Editing a nanobody against nicotinate-nucleotide adenylyltransferase

The target is a Flavobacteriaceae protein listed as nicotinate-nucleotide adenylyltransferase, possibly just one domain of it. The binder is a 114-residue nanobody.

Target sequence: MKKSLICLALIGFINFSFSQIHQNNFDNYQLATVVINSPNYSYLQKVQDINTPVRVKKLENEVARYDIKTDPIYDLGFEENYKVIFEETKSKIVVTYDKHGSILTSFEKFEDVRLPKEVYASIANNYPGWAIVNDTYLVKYYQDKEKVHKIYKIEIAKDGTSKNLRINANGLLK

Starting nanobody: DVQLQESGGGLVQAGGSLRLSCAASGSILSLSNPGWWRQAPGKEREFVARIFEDGWTSLADSVKGRFTISIDSAENTLALQMNRLKPEDTAVYYCFAKGFSKYWGQGTQVTVSS

The predicted pose of the binder on its target:
Amino acid sequence: MKKSLICLALIGFINFSFSQIHQNNFDNYQLATVVINSPNYSYLQKVQDINTPVRVKKLENEVARYDIKTDPIYDLGFEENYKVIFEETKSKIVVTYDKHGSILTSFEKFEDVRLPKEVYASIANNYPGWAIVNDTYLVKYYQDKEKVHKIYKIEIAKDGTSKNLRINANGLLK
Amino acid sequence: DVQLQESGGGLVQAGGSLRLSCAASGSILSLSNPGWWRQAPGKEREFVARIFEDGWTSLADSVKGRFTISIDSAENTLALQMNRLKPEDTAVYYCFAKGFSKYWGQGTQVTVSS
């Protein structure tokens, strides 16, 4: 089954695009050439790190490569920002582009991702004997902010009891 | 919506093994947090195991080293291999996964006699 990517935007100064249905990959070789020539290379540098899962990188790379100027919504003549939604089964990115195609904001949600070792270690140390049941990885990017906010929302359970945790990539409980 | 159906439960003596299987009406790989839960009589449903999409697993402390969870993508099934079973493993076992909503199987009884 082909992977579906649906881009939805609200009416007004932000519109949505019915983004192409594209594959989980055509090939998994996403070479650095995309990164070198992308106008949104700085977005990728800020949101991606050594721990970023392949599924997350794939969708973020697509967001960085997306050319709002080739989208039919651009031809409607809006002079403001463009809100585009990239959504898959376990992944969602809501992006705002300016009229030049630069990413202004990105709000990202990824379910079922492998956790960084520091997050796992923090849980093991602070909650010995608890198992990880659910996880959601959240990213907030703002072009005009130095920091990218990354948080893991994790459900843990032991003996029929559950807890919900918020932990950053360094393992710090919030 | 997705339907989950468990099989493989039964009666087994302590120290024995059982393999549970969960068939899904849709692609199990497209679902979030595929896993197993169980409910013993008079107790609340508790987490047993889940598998991440990259094959890494998380298991309840009480079953670590005895239970193994896996996905057979060709058969579109989620499996739970249960070894060295104990009477305290007696429960109804439920297959679980999440898509637009939470999906539960009907449950399969596992009874471990001493």

The site on the target centers on a strand from Ala131 to Asp135 and two charged stretches, Glu87 to Lys90 and Glu111 to Arg114, along with Arg55 in a helix. Numbering runs sequentially along each chain, without an antibody scheme. All structures and outcomes here are computed predictions, untested by experiment.

Each candidate is built from the current lead, the best design so far, and compared with it. Edits always refer to the binder.

1. How does a candidate with S30Q and R50H fare? The binder's Ser30, in CDR1, grazes the target's Thr89 and Lys90. Its Arg50, in CDR2, forms salt bridges with Asp112 and Asp135, rests against Val133 and hydrogen-bonds to that residue's backbone. Prediction: it fares far worse, with no reliable placement on the target. Histidine is shorter and mostly uncharged, so it probably cannot replace those salt bridges, though S30Q may also contribute.

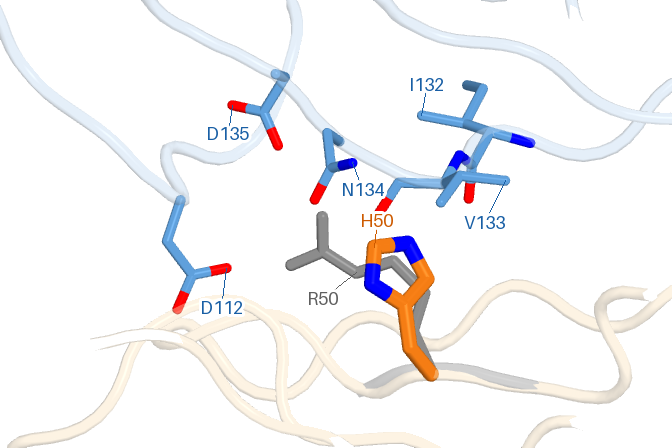
R50H overlaid on the earlier pose near target Asp112, Val133 and Asp135, with the old side chain gray, the new one orange and the target blue. In every panel, a dashed line is a polar contact in that particular model; the text follows the consensus of the predictions, so the two can differ.

2. Are S32T and L59V bad news for predicted binding? The binder's Ser32, in CDR1, lies against the target's Lys90 and hydrogen-bonds to Glu111, while Leu59, in CDR2, only brushes Ala131. Prediction: yes, very bad news, and no dependable pose emerges. Threonine's extra methyl group may crowd position 32, but the two edits cannot be separated.

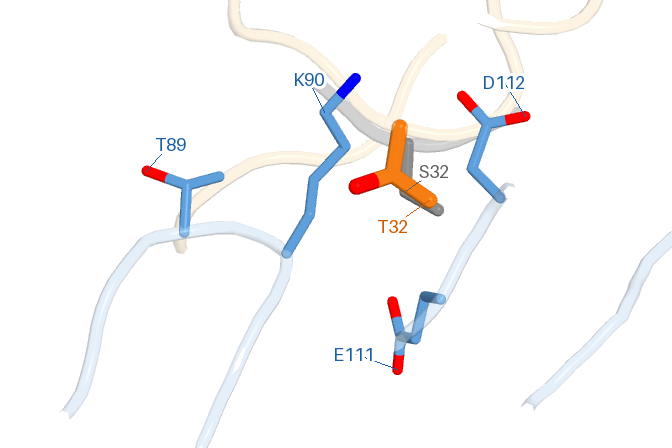
S32T beside target Lys90, Glu111 and Asp112.

3. Is R50L a gain, a loss or neutral? This time the binder's Arg50, which pairs with the target's Asp112 and Asp135 and contacts Val133, changes alone. Prediction: a large loss, with no settled binding mode. Leucine keeps some hydrocarbon bulk but offers neither charge nor side-chain hydrogen bonds, suggesting that a greasy contact is insufficient beside these aspartates.

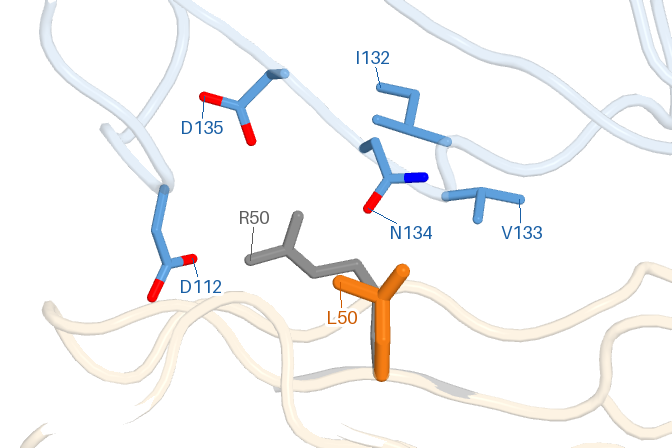
R50L overlaid on the earlier pose near target Asp112, Val133 and Asp135.

4. Does E53R reduce predicted affinity? The binder's Glu53, in CDR2, forms salt bridges with the target's Arg55 and Lys90, but also sits near the like-charged Asp112. Prediction: yes, affinity seems to fall sharply, and the pose becomes uncertain. Reversing the charge probably turns two attractions into repulsions, outweighing any relief near Asp112.

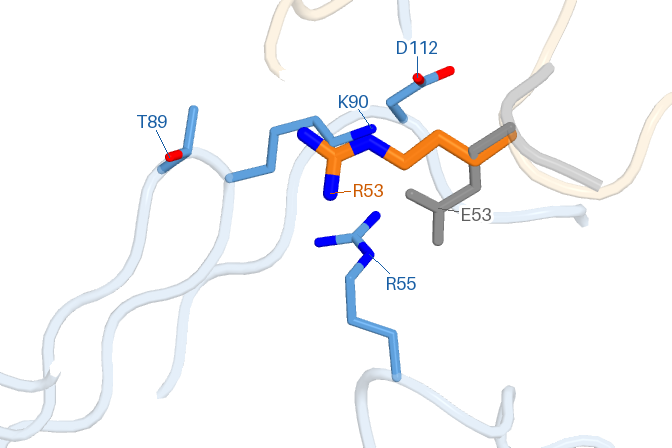
E53R overlaid on the earlier pose near target Arg55, Lys90 and Asp112.

5. How does the pairing of W56D and S58I fare? In CDR2, the binder's Trp56 leans on the target's Arg114, while Ser58 touches Ile132 and hydrogen-bonds to its backbone. Prediction: it fares much worse and finds no convincing position. Aspartate could attract Arg114 but gives up a broad aromatic surface, and isoleucine lacks serine's hydroxyl. Either loss might be responsible.

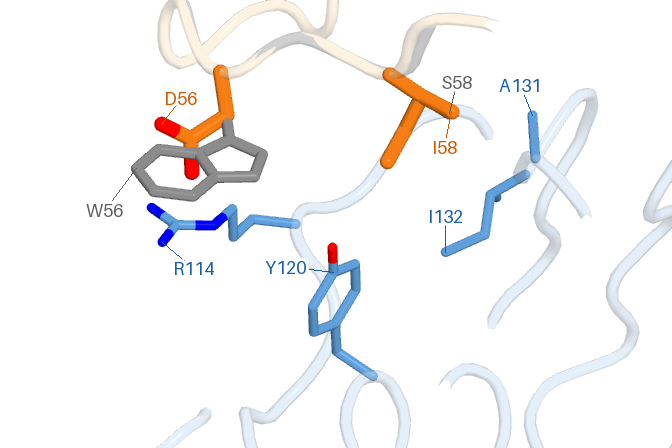
W56D and S58I overlaid on the earlier pose near target Arg114, Tyr120 and Ile132.

6. Is S32A bad news for predicted binding? It removes the hydroxyl from the binder's Ser32, which touches the target's Lys90 and hydrogen-bonds to Glu111. Prediction: no, it is good news, and this candidate becomes the current lead. Ala32 keeps the Lys90 contact without the hydrogen bond. The binder's Asn33 gains a backbone hydrogen bond to Asp112, while Trp56 loses contact with Arg114. A smaller side chain may let CDR1 settle more snugly.

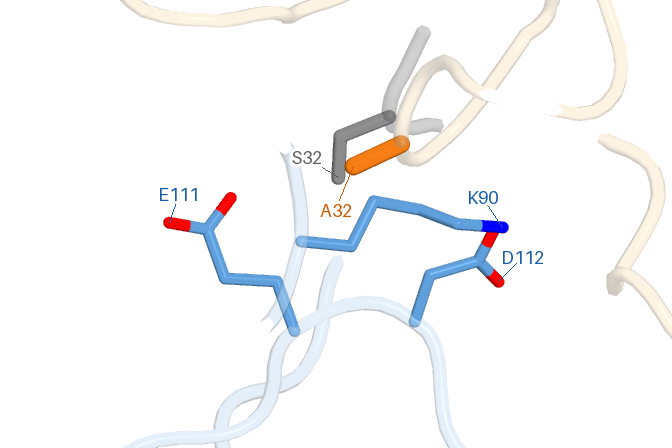
S32A beside target Lys90, Glu111 and Asp112.

7. Should L29R be labelled a gain, a loss or neutral? The binder's Leu29, in CDR1, hydrogen-bonds to the target's Lys90 through its backbone. Prediction: a heavy loss, without a trustworthy pose. The contacts do not explain this, since arginine has the same backbone atoms. Leucine may help hold the loop in shape.

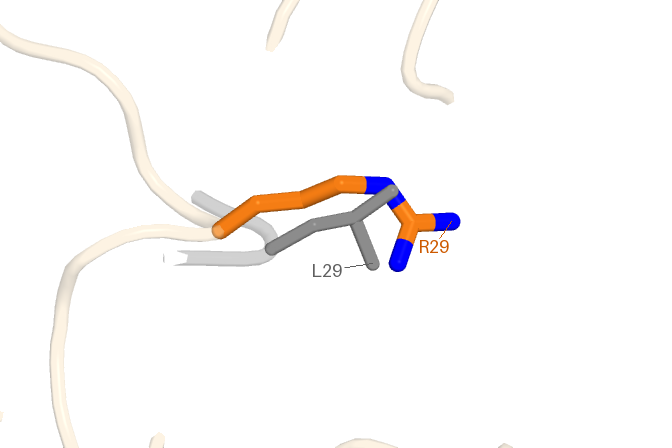
L29R, with no target residue close enough to be drawn.

8. Does A32N lower predicted affinity? The binder's Ala32 rests against the target's Lys90. Prediction: yes, affinity seems to drop steeply, and the nanobody has no clear placement. Asparagine is larger than either alanine or serine. Together with the earlier candidate containing threonine, this suggests that position 32 has little spare room.

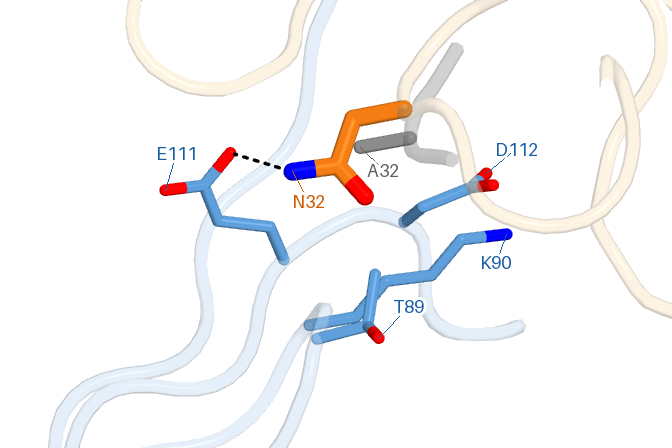
A32N beside target Lys90, Glu111 and Asp112.

9. How does L31V fare against the current lead? The binder's Leu31, in CDR1, makes only glancing contact with the target's Thr89, Lys90 and Asp112. Prediction: it fares far worse. Val31 still grazes Thr89 and Lys90, but the binder's Asn33 loses its backbone hydrogen bond to Asp112, and Phe100 loses contact with Glu88 and Thr89. Leucine probably supports the neighboring loops in a way that the shorter, beta-branched valine cannot.

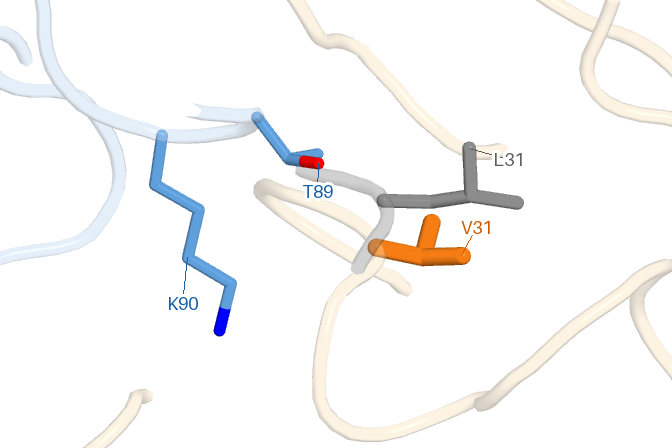
L31V beside target Thr89 and Lys90.

10. Is F100I bad news for predicted binding? The binder's Phe100, in CDR3, lies across the target's Glu87, Glu88 and Thr89. Prediction: yes, seriously bad news, with no credible pose remaining. Isoleucine is also hydrophobic, so the likely issue is shape: a flat ring can cover this stretch better than a compact, branched chain.

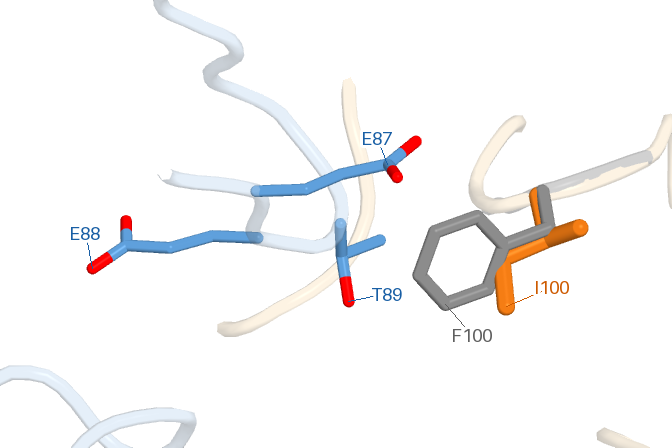
F100I overlaid on the earlier pose near target Glu87, Glu88 and Thr89.

11. Do L59F and K98N amount to a gain, a loss or neither? The binder's Leu59 skims the target's Ala131, and Lys98, in CDR3, lies against Glu111 and forms a salt bridge with it. Prediction: a large loss, and the arrangement of the complex is unclear. Short, neutral asparagine cannot make that salt bridge, a plausible cause, although the bulkier Phe59 may share the blame.

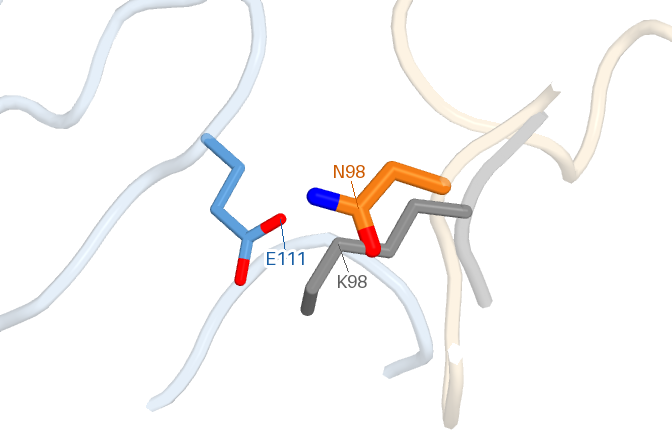
K98N overlaid on the earlier pose near target Glu111.

12. Do F52Y and L59P reduce predicted affinity? In the current lead, the binder's Phe52, in CDR2, contacts the target's Ile132, and Leu59 lightly touches Ala131. Prediction: no, affinity seems to increase, and the new lead carries both edits along with S32A. Tyr52 lies against Asp112, Val113 and Arg114 and hydrogen-bonds to Asp135, while Pro59 still only brushes Ala131. The binder's Ala32 now reaches Asp112 and Trp56 regains Arg114, but Arg50 loses its Asp135 salt bridge. Tyrosine's hydroxyl may anchor the ring and proline may stiffen the backbone, but neither edit can be credited alone.

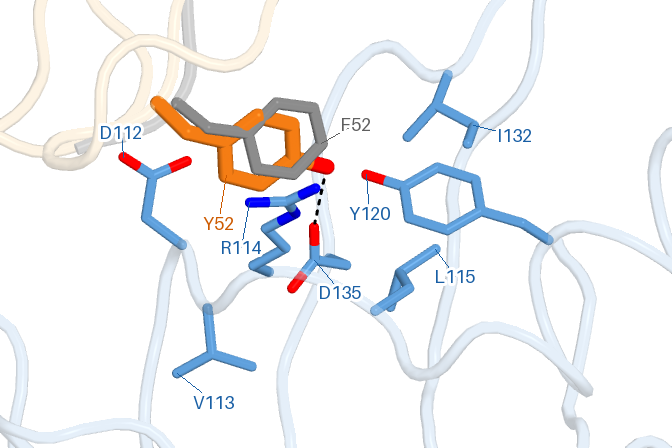
F52Y among target Asp112, Val113, Arg114 and Asp135.

13. How do N33L and Y52R fare together? The binder's Asn33, in CDR1, touches the target's Asn134 and makes a backbone hydrogen bond to Asp112. Tyr52 covers Asp112 to Arg114 and hydrogen-bonds to Asp135. Prediction: they fare worse. Leu33 retains both interactions and adds packing against Asp112. Arg52 covers the same stretch but hydrogen-bonds to Tyr120 instead. The binder's Arg50 regains Asp135 and bonds to Ile132's backbone, and Trp56 meets Ile132. However, Ala32 loses Asp112, and both Asp54 and Trp56 lose their interactions with the target's Arg114. Placing a positive charge beside Arg114 may be the cost, though N33L could matter too.

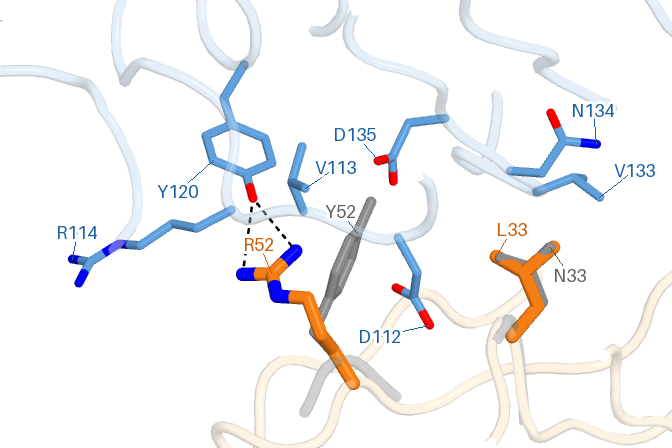
Y52R and N33L near target Asp112, Arg114, Tyr120 and Asn134.

14. Is S101G bad news for predicted binding? The binder's Ser101, in CDR3, has no lasting contact with the target. Prediction: no, it is neither good nor bad, and the current lead stays. Gly101 makes no steady contact either, so this side chain probably contributes little.

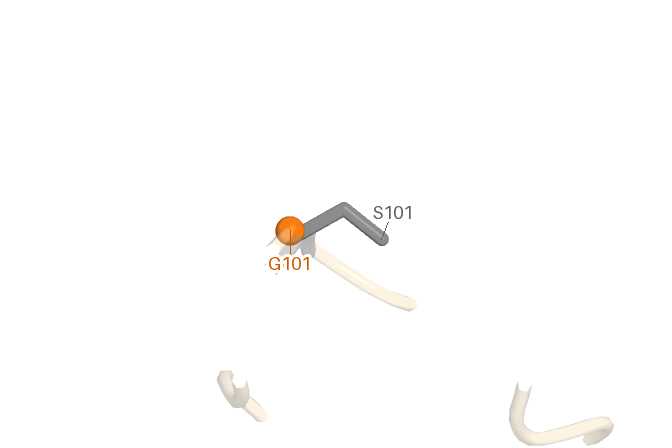
S101G, with no target residue near enough to be shown.

15. Is combining L31R and G99S a gain, a loss or neutral? The binder's Leu31 now has a backbone hydrogen bond to the target's Lys90, and Gly99, in CDR3, grazes Thr89. Prediction: a major loss, with no well-defined pose. Arginine could repel Lys90 or remove the loop support inferred from L31V, while serine could restrict a bend that glycine allows. Their effects remain entangled.

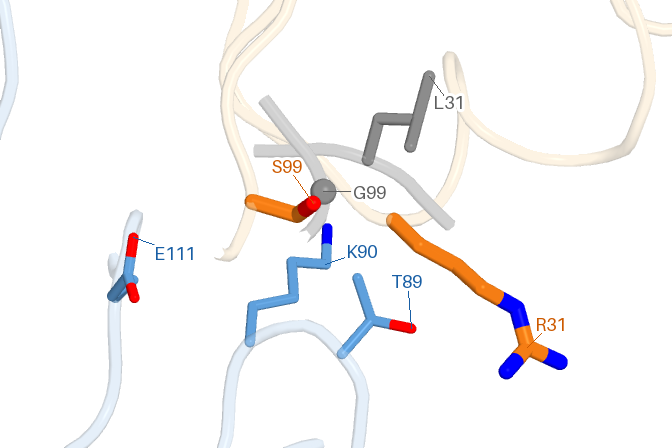
L31R and G99S overlaid on the earlier pose near target Thr89, Lys90 and Glu111.

16. Does R50L reduce the predicted affinity of the current lead? The binder's Arg50 now has just one salt bridge, to the target's Asp112, plus its packing and backbone hydrogen bond with Val133. Prediction: yes, affinity seems to fall greatly, and again no reliable pose appears. Even with Tyr52 engaging Asp135, position 50 apparently needs more than a hydrophobic side chain.

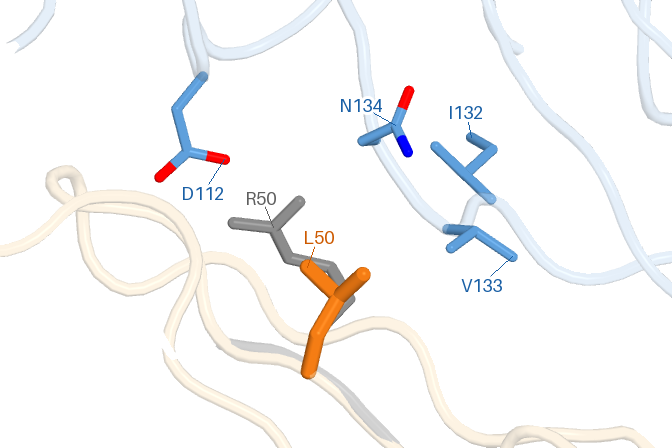
R50L overlaid on the earlier pose near target Asp112, Val133 and Asn134.

17. How does R50K fare? The binder's Arg50 still pairs with the target's Asp112, rests on Val133 and hydrogen-bonds to its backbone. Prediction: it fares better and becomes the current lead. Lys50 keeps the salt bridge and the packing but drops the hydrogen bond. The binder's Asn33 adds packing against Asp112, and Asp54 against Arg114. Unlike leucine or histidine, lysine preserves a far-reaching positive charge, and its slimmer tip may let nearby residues fit closer.

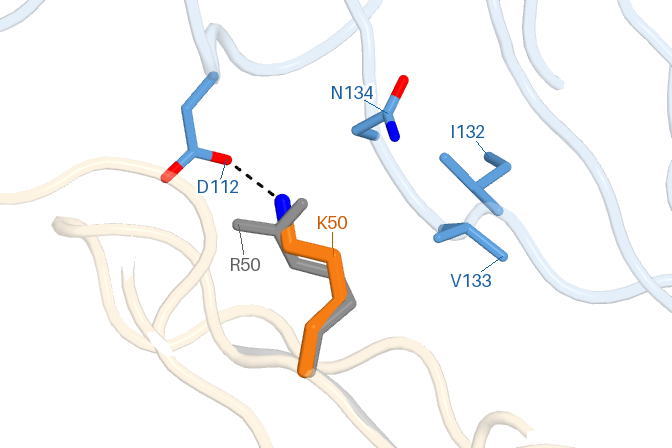
R50K beside target Asp112, Val133 and Asn134.

The best design overall carries S32A, R50K, F52Y and L59P. It is predicted to bind far better than the starting nanobody, with a confidently modelled interface.

Final nanobody: DVQLQESGGGLVQAGGSLRLSCAASGSILSLANPGWWRQAPGKEREFVAKIYEDGWTSPADSVKGRFTISIDSAENTLALQMNRLKPEDTAVYYCFAKGFSKYWGQGTQVTVSS

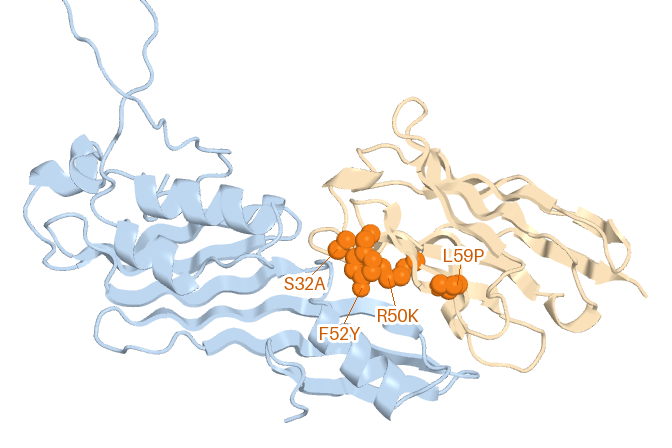
The final complex, with the target pale blue, the binder pale orange and side chains that differ from the start shown as orange spheres.

What does this target want from a binder? The predictions favor matched charges: a long positive side chain at binder position 50, preferably lysine, for the target's Asp112, and Glu53 between the target's Arg55 and Lys90. The best design also pairs its Lys98 with Glu111 and its Asp54 with Arg114, though neither position is tested alone.

They also favor aromatic rings. The binder's Phe100 covers Glu87 to Thr89, and its Tyr52, introduced together with Pro59, spans Asp112 to Arg114 and bonds to Asp135. Trp56 meets the target's Arg114 and Tyr120, with Ser58 bonding to the backbone of Ile132. The unedited framework residues Trp37 and Phe47 cover the target's Val133.

In CDR1, the predictions favor a small alanine at 32 and leucines at 29 and 31, which probably position the backbone for hydrogen bonds to the target's Lys90. They argue against losing the charge at 50, reversing it at 53, enlarging 32, removing the ring at 100, or assuming that a residue with little side-chain contact is free to change.